Student: What is the target, and where does the nanobody sit on it?

Tutor: It is fatty-acid and retinol-binding protein 1 from the parasitic worm Haemonchus. The site is mostly helical, with nonpolar side chains among charged and polar ones. All structures and binding effects here are a model's predictions, untested by experiment.

Student: The target sequence is: MAAIKEKSPELAAKVEQHYQMLMDKIKKLPPPAETFIMELWQTVRKTYTEAISGHKPTPDQLKAKGEQIISKYDALPESAKGDLEKNFPYITKMLKDKDLPAKLAALPLN

The starting nanobody is: QVQLVESGGGLVQAGGSLRLSCAASGFTVSSYRMHWYRQAPGKEREWVAAISAPDGETHYADSVKGRFTISRDNAKNTVYLQMNSLKPEDTAVYYCNVRFYKPGFNFENYWGQGTQVTVSA

Here is the predicted structure of the unmutated complex.
Amino acid sequence: MAAIKEKSPELAAKVEQHYQMLMDKIKKLPPPAETFIMELWQTVRKTYTEAISGHKPTPDQLKAKGEQIISKYDALPESAKGDLEKNFPYITKMLKDKDLPAKLAALPLN
Amino acid sequence: QVQLVESGGGLVQAGGSLRLSCAASGFTVSSYRMHWYRQAPGKEREWVAAISAPDGETHYADSVKGRFTISRDNAKNTVYLQMNSLKPEDTAVYYCNVRFYKPGFNFENYWGQGTQVTVSA
Repeated sequence: MAAIKEKSPELAAKVEQHYQMLMDKIKKLPPPAETFIMELWQTVRKTYTEAISGHKPTPDQLKAKGEQIISKYDALPESAKGDLEKNFPYITKMLKDKDLPAKLAALPLN
Repeated sequence: QVQLVESGGGLVQAGGSLRLSCAASGFTVSSYRMHWYRQAPGKEREWVAAISAPDGETHYADSVKGRFTISRDNAKNTVYLQMNSLKPEDTAVYYCNVRFYKPGFNFENYWGQGTQVTVSA
């Protein structure tokens, strides 16, 4: 986020606008769904930040992250899964994909 | 500084009632969504109830609907959990929680120390 602001104020304003729209949507979720999606995005942001700073995760680490996320999703109450499906259908489709951990391990991060 | 102090836990027979209190300081309970969570031995902490701000709308986990009631007293800056028709599976440490959102999908959770509820058969 900060690097985008330094290079393109116009692009940074659009990214911030989309971030606010996303947060407004997240805050309306019931707590189990809200907690899950917030923790998912924290993991994605942390992993991305570490990768661009030269601390790229290994394929096995990415596979393990995917397995952990799917396990947490599967453990949610059915009502929370429904809330997530309604509000984040593309993310939910990925979490139901049994091949997601292997796909994450195959990502070309360089 | 934000503090949450739970009280009102104890030992009660199945079918009984307890009222938990969460005294808050460092913020106004009517301005933020407040939560009750619980953690039974060997289990993950689970959400129980929430009261929204400012409208006061309440939400409950399926396992406690119709038995538990969350409320707040703005003058005392306190949140309550009225627990009726208690079951042995309600045995847990009960925690009060507030979450403050920060930029970048960050948040600060504040938890009390918890209050033990034990429901005997």

Numbering each chain sequentially, without an antibody scheme, what touches what?

Tutor: In the binder's CDR3, F105 lies against target Y19, L22, M23, I26 and W41, and Y101 against M23, K27, E34 and M38. Binder R33 and R99 form salt bridges with target E34, while binder H35 and W47 rest on target P31.

Student: The first mutant has R to A at position 33, Y to G at 101, G to L at 104 and F to L at 105. How does it fare?

Tutor: It is predicted to bind far worse, and the model cannot place it reliably. It gives up R33's salt bridge and Y101's ring together, but no single edit can be blamed.

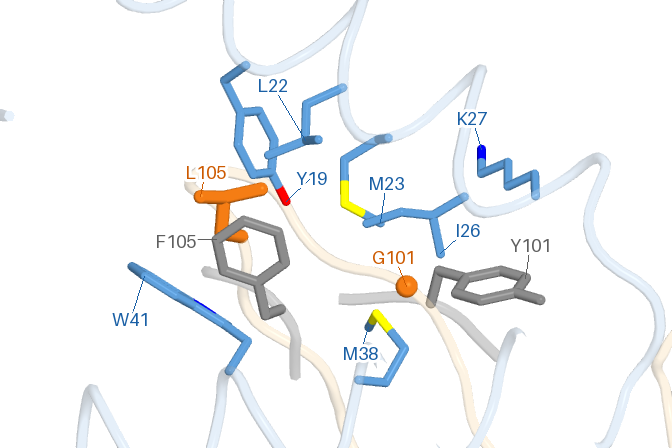
Edits F to L at 105 and Y to G at 101 near target Y19, M23, K27 and W41, with old side chains gray, new ones orange and target residues blue. In every panel, a dashed line is a polar contact in that particular model; some don't hold up in repeat predictions, and the text doesn't count them.

Student: What about F to Q at position 107?

Tutor: Computed binding goes up, and this becomes the working design. F107 lay against target M38, whereas glutamine only grazes M38 and Q42, and binder F105 loses target I26. These contacts don't explain the gain.

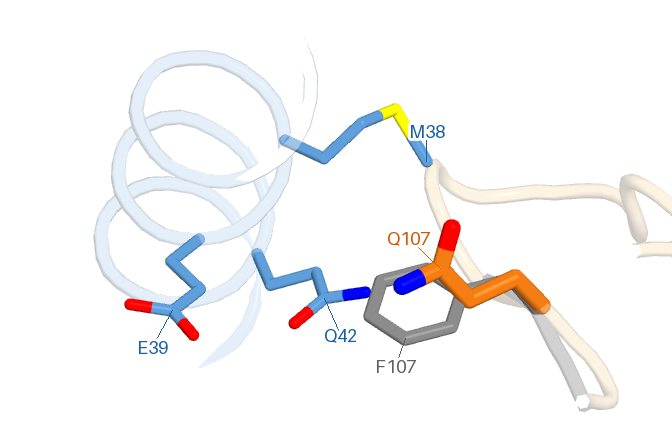
F to Q at 107, beside target M38, E39 and Q42.

Student: And F to S at position 105?

Tutor: That mutant is much less likely to bind, by the model, and has no dependable pose. Small, polar serine probably cannot cover the nonpolar pocket formed by target Y19, L22, M23, M38 and W41.

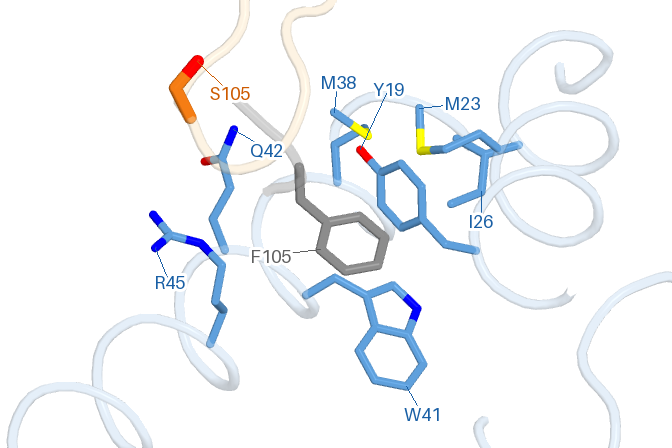
F to S at 105, overlaid on the earlier pose, with target Y19, M23 and W41.

Student: Y to P at position 101?

Tutor: Computed binding drops sharply, and placement becomes uncertain. Proline lacks the ring that lay along target M23, K27 and M38 and the hydroxyl that can bond to E34. It may also distort the loop.

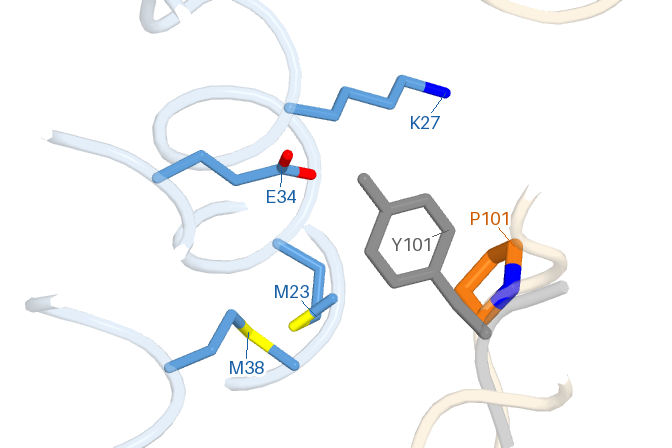
Y to P at 101, near target M23, K27, E34 and M38.

Student: Suppose we combine R to K at position 99, Y to V at 101, K to T at 102 and G to E at 104.

Tutor: We expect a much weaker binder, with no clear pose. Losing Y101 may matter again, as may restricting G104, whose backbone bonded to target Y19 and R45.

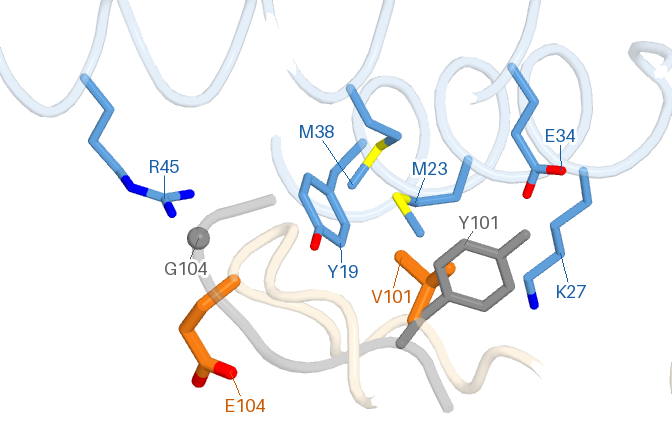
Y to V at 101 and G to E at 104, near target Y19, M23, E34 and R45.

Student: Next is A to G at position 50, R to G at 99, Y to E at 101 and P to I at 103.

Tutor: The set is predicted to diminish binding greatly, leaving the pose unresolved. Removing R99's positive charge while adding a negative one near target E34 plausibly contributes.

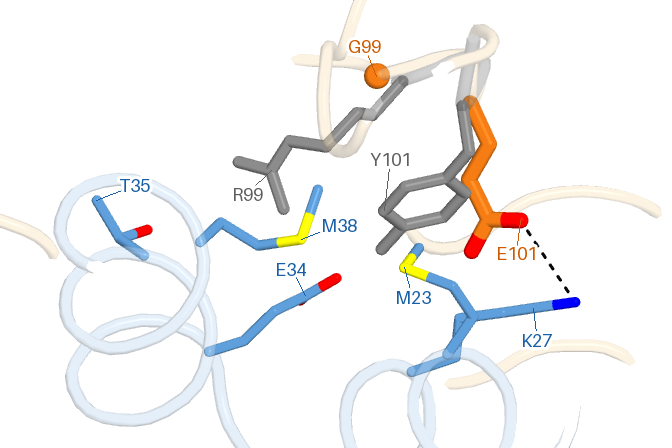
Y to E at 101 and R to G at 99, near target K27, E34 and T35.

Student: How does F to V at position 105 do?

Tutor: It is predicted to bind far worse, with no trustworthy placement. Valine is nonpolar but probably too short to reach across the pocket.

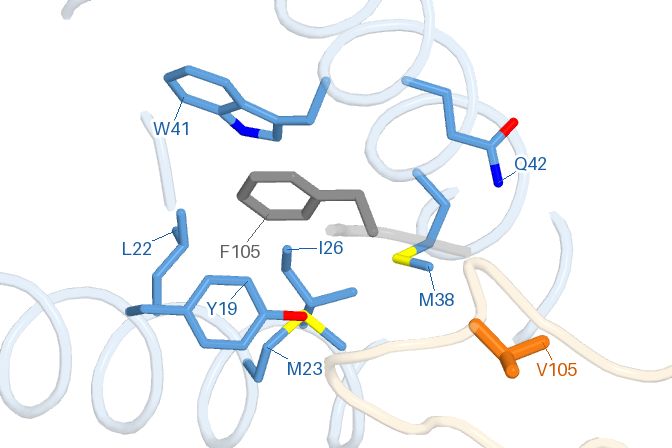
F to V at 105, overlaid on the earlier pose, with target L22, M23 and W41.

Student: And F to W at position 105?

Tutor: Computed binding goes down. Tryptophan stays in the pocket and adds target I26 and R45, but loses M38, and the backbones of binder 104 and 105 no longer bond to target Y19. Its bulk may shift the loop.

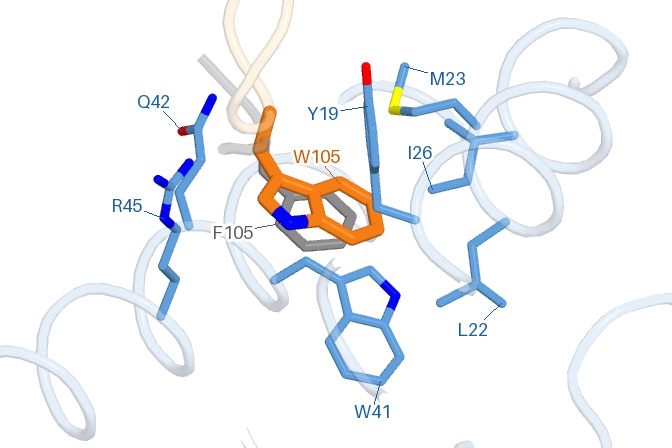
F to W at 105, among target Y19, I26, W41 and R45.

Student: What of E to K at position 57, R to Q at 99, F to L at 105 and N to D at 106?

Tutor: The model rates it far less likely to bind and settles on no pose. R99's salt bridge to target E34 is removed, though any of the edits could contribute.

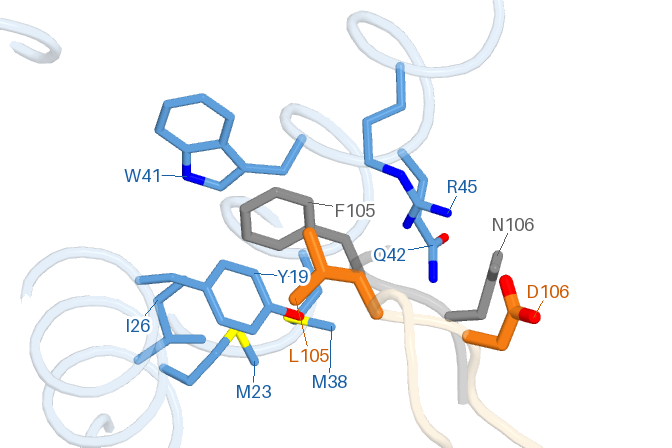
F to L at 105 and N to D at 106, near target Y19, W41, Q42 and R45.

Student: Then K to R at position 102, F to L at 105, Q to W at 107 and N to Q at 109?

Tutor: This is expected to be a stronger binder, and all four edits enter the working design. L105 keeps most of phenylalanine's pocket contacts, its backbone now bonding to target W41 and R45. W107 spreads over target E34, M38 and Q42, which glutamine at most brushed. R102 and Q109 contribute little contact, and R99 trades its salt bridge for a hydrogen bond to target T35. The credit belongs to the set.

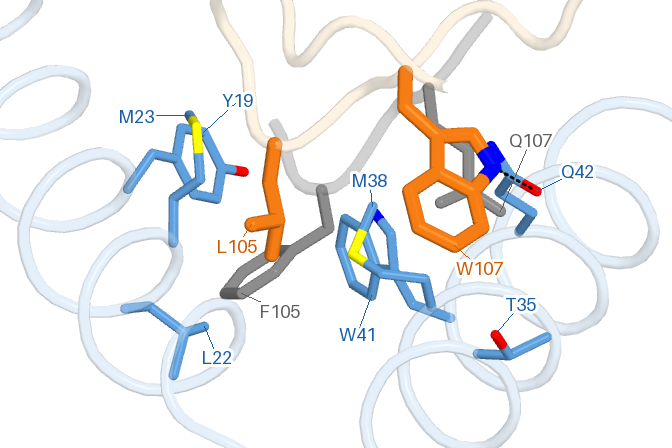
F to L at 105 and Q to W at 107, the old binder overlaid on the new pose, with target Y19, M38, W41 and Q42.

Student: N to T at position 106?

Tutor: It is predicted to boost binding, so the working design takes it. Asparagine hydrogen-bonded to target R45, while threonine nestles against it. Its branched side chain may steady the loop, but some neighboring contacts disappear, so the reason is uncertain.

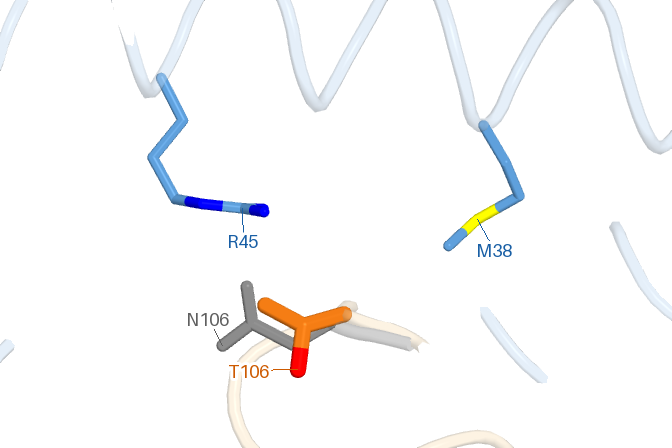
N to T at 106, beside target M38 and R45.

Student: What happens with R to T at position 33, H to Y at 59, L to F at 105 and W to Y at 107?

Tutor: Computed binding falls steeply. Binder T33 cannot keep arginine's salt bridge to target E34, Y59 loses target P31, and Y107 retains only M38 from tryptophan's patch. F105 still fills the pocket but lacks leucine's backbone bonds.

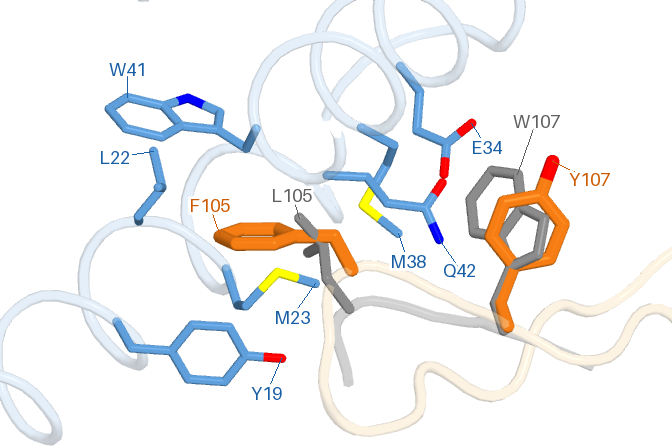
L to F at 105 and W to Y at 107, the old binder overlaid on the new pose, with target Y19, E34, M38 and W41.

Student: S to D at position 31?

Tutor: Predicted binding is essentially unchanged, and the working design keeps serine. Neither side chain has a lasting contact with the target.

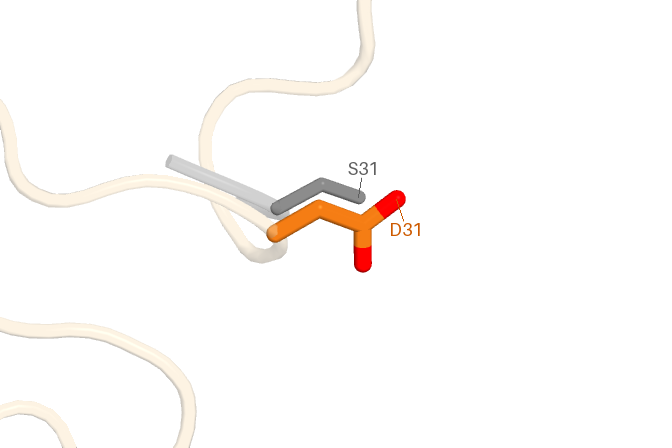
S to D at 31, with no target residue near enough to draw.

Student: How about R to K at position 102, L to F at 105, T to N at 106 and W to F at 107?

Tutor: That is predicted to bind worse. N106 hydrogen-bonds to target Q42 and R45, but position 105 loses M38 and its backbone bonds, and 107 leaves target E34 and T35. New polar contacts apparently don't compensate.

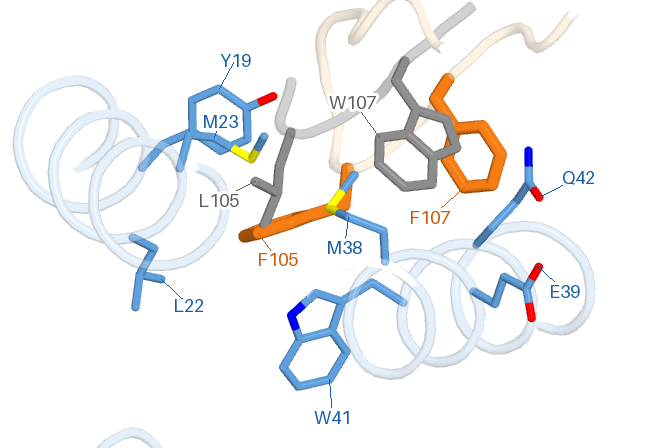
L to F at 105 and W to F at 107, near target M23, M38, E39 and W41.

Student: And W to F at position 107 alone?

Tutor: We expect a far weaker binder. The smaller ring touches target M38 and Q42 but loses E34 and T35, while binder L105 slips off I26 and M38. Tryptophan may both cover the helix and help seat L105.

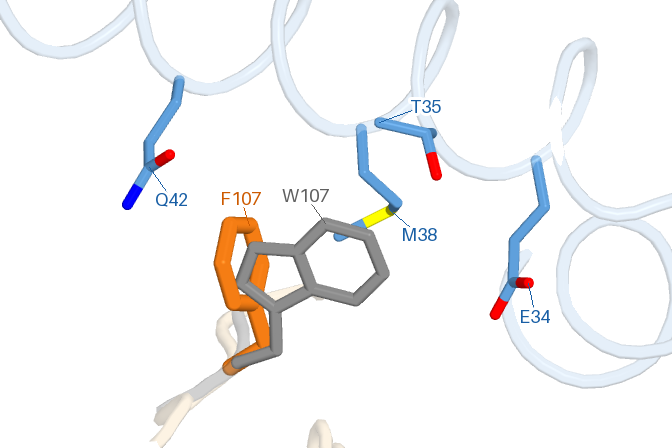
W to F at 107, with target E34, T35, M38 and Q42.

Student: Consider Y to F at position 101, R to Y at 102, G to H at 104 and L to I at 105.

Tutor: Together they are predicted to diminish binding sharply. F101 keeps its packing but cannot hydrogen-bond to target E34, and I105 loses target I26 and the backbone bond to R45. H104 gains contacts, so the cause is hard to assign.

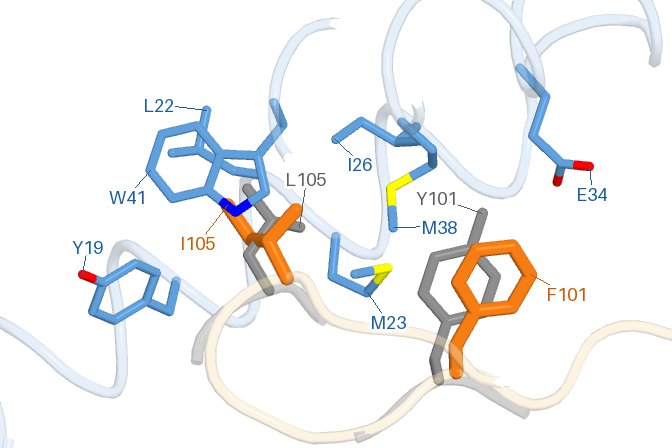
L to I at 105 and Y to F at 101, near target M23, I26, E34 and W41.

Student: R to K at position 33?

Tutor: It is less likely to bind, by the model. Lysine keeps the salt bridge to target E34, but its hydrogen bond moves from the backbone of L29 to that of K27. It loses target P31, as do binder A50 and H59. Arginine's broad, flat tip seems to matter beyond its charge.

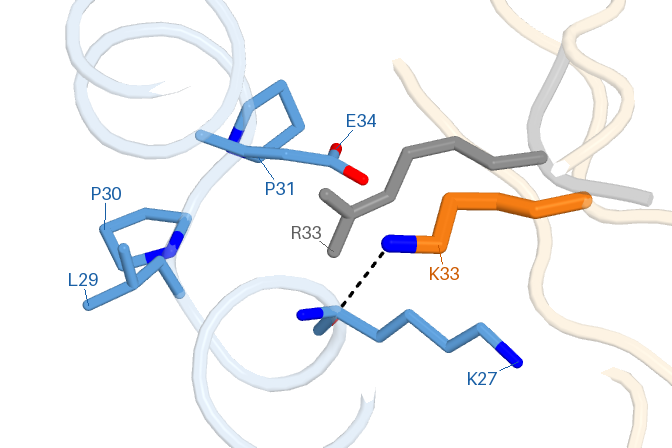
R to K at 33, near target K27, L29, P31 and E34.

Student: L to W at position 105?

Tutor: Computed binding goes down a long way. Tryptophan loses target M38 and leucine's backbone bonds to W41 and R45, bonding to Q42 instead. Binder G104 and T106 lose contacts too, suggesting that its bulk displaces the loop.

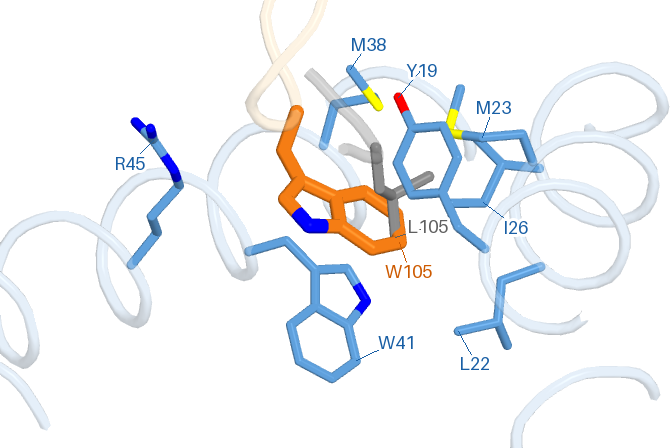
L to W at 105, among target Y19, M38, W41 and R45.

Student: And L to T at position 105?

Tutor: It is predicted to bind much worse, without a credible pose. Like serine and valine, threonine is probably too short for the pocket.

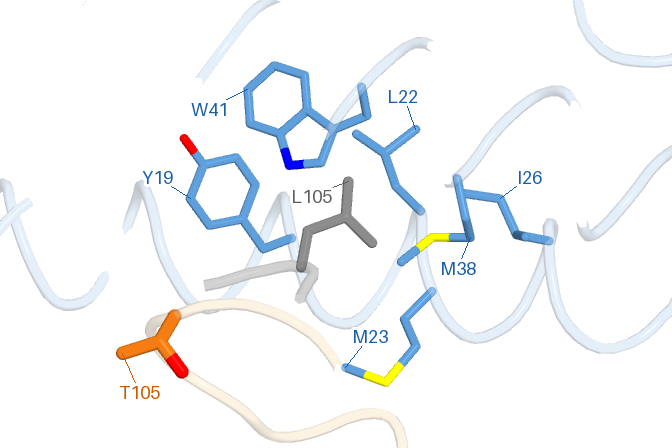
L to T at 105, overlaid on the earlier pose, with target L22, M23, I26 and W41.

Student: Which design is best overall?

Tutor: The working design from the threonine edit at 106, carrying R102, L105, T106, W107 and Q109. It is predicted to bind far better than the start, with moderate confidence in its interface.

Its sequence is: QVQLVESGGGLVQAGGSLRLSCAASGFTVSSYRMHWYRQAPGKEREWVAAISAPDGETHYADSVKGRFTISRDNAKNTVYLQMNSLKPEDTAVYYCNVRFYRPGLTWEQYWGQGTQVTVSA

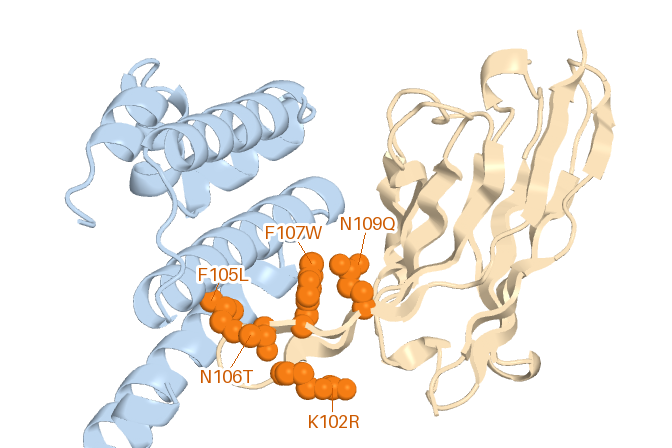
The final complex, target pale blue and binder pale orange, with side chains that differ from the start as orange spheres.

Student: So what does this target want from a binder?

Tutor: The predictions favor a medium-sized nonpolar side chain at binder 105, leucine in the best design, filling the pocket of target Y19, L22, M23, I26, M38 and W41. Beside it, they favor tryptophan at 107 over target E34, T35 and M38, and threonine at 106 against R45. They also favor keeping Y101 to pack and hydrogen-bond, and R33 to pair with target E34 and rest on P31. Changes at 99 and 104 come only in losing combinations, so keeping arginine and glycine there is a weaker inference. What they disfavor is short side chains or tryptophan at 105, proline at 101, phenylalanine at 107 and lysine at 33.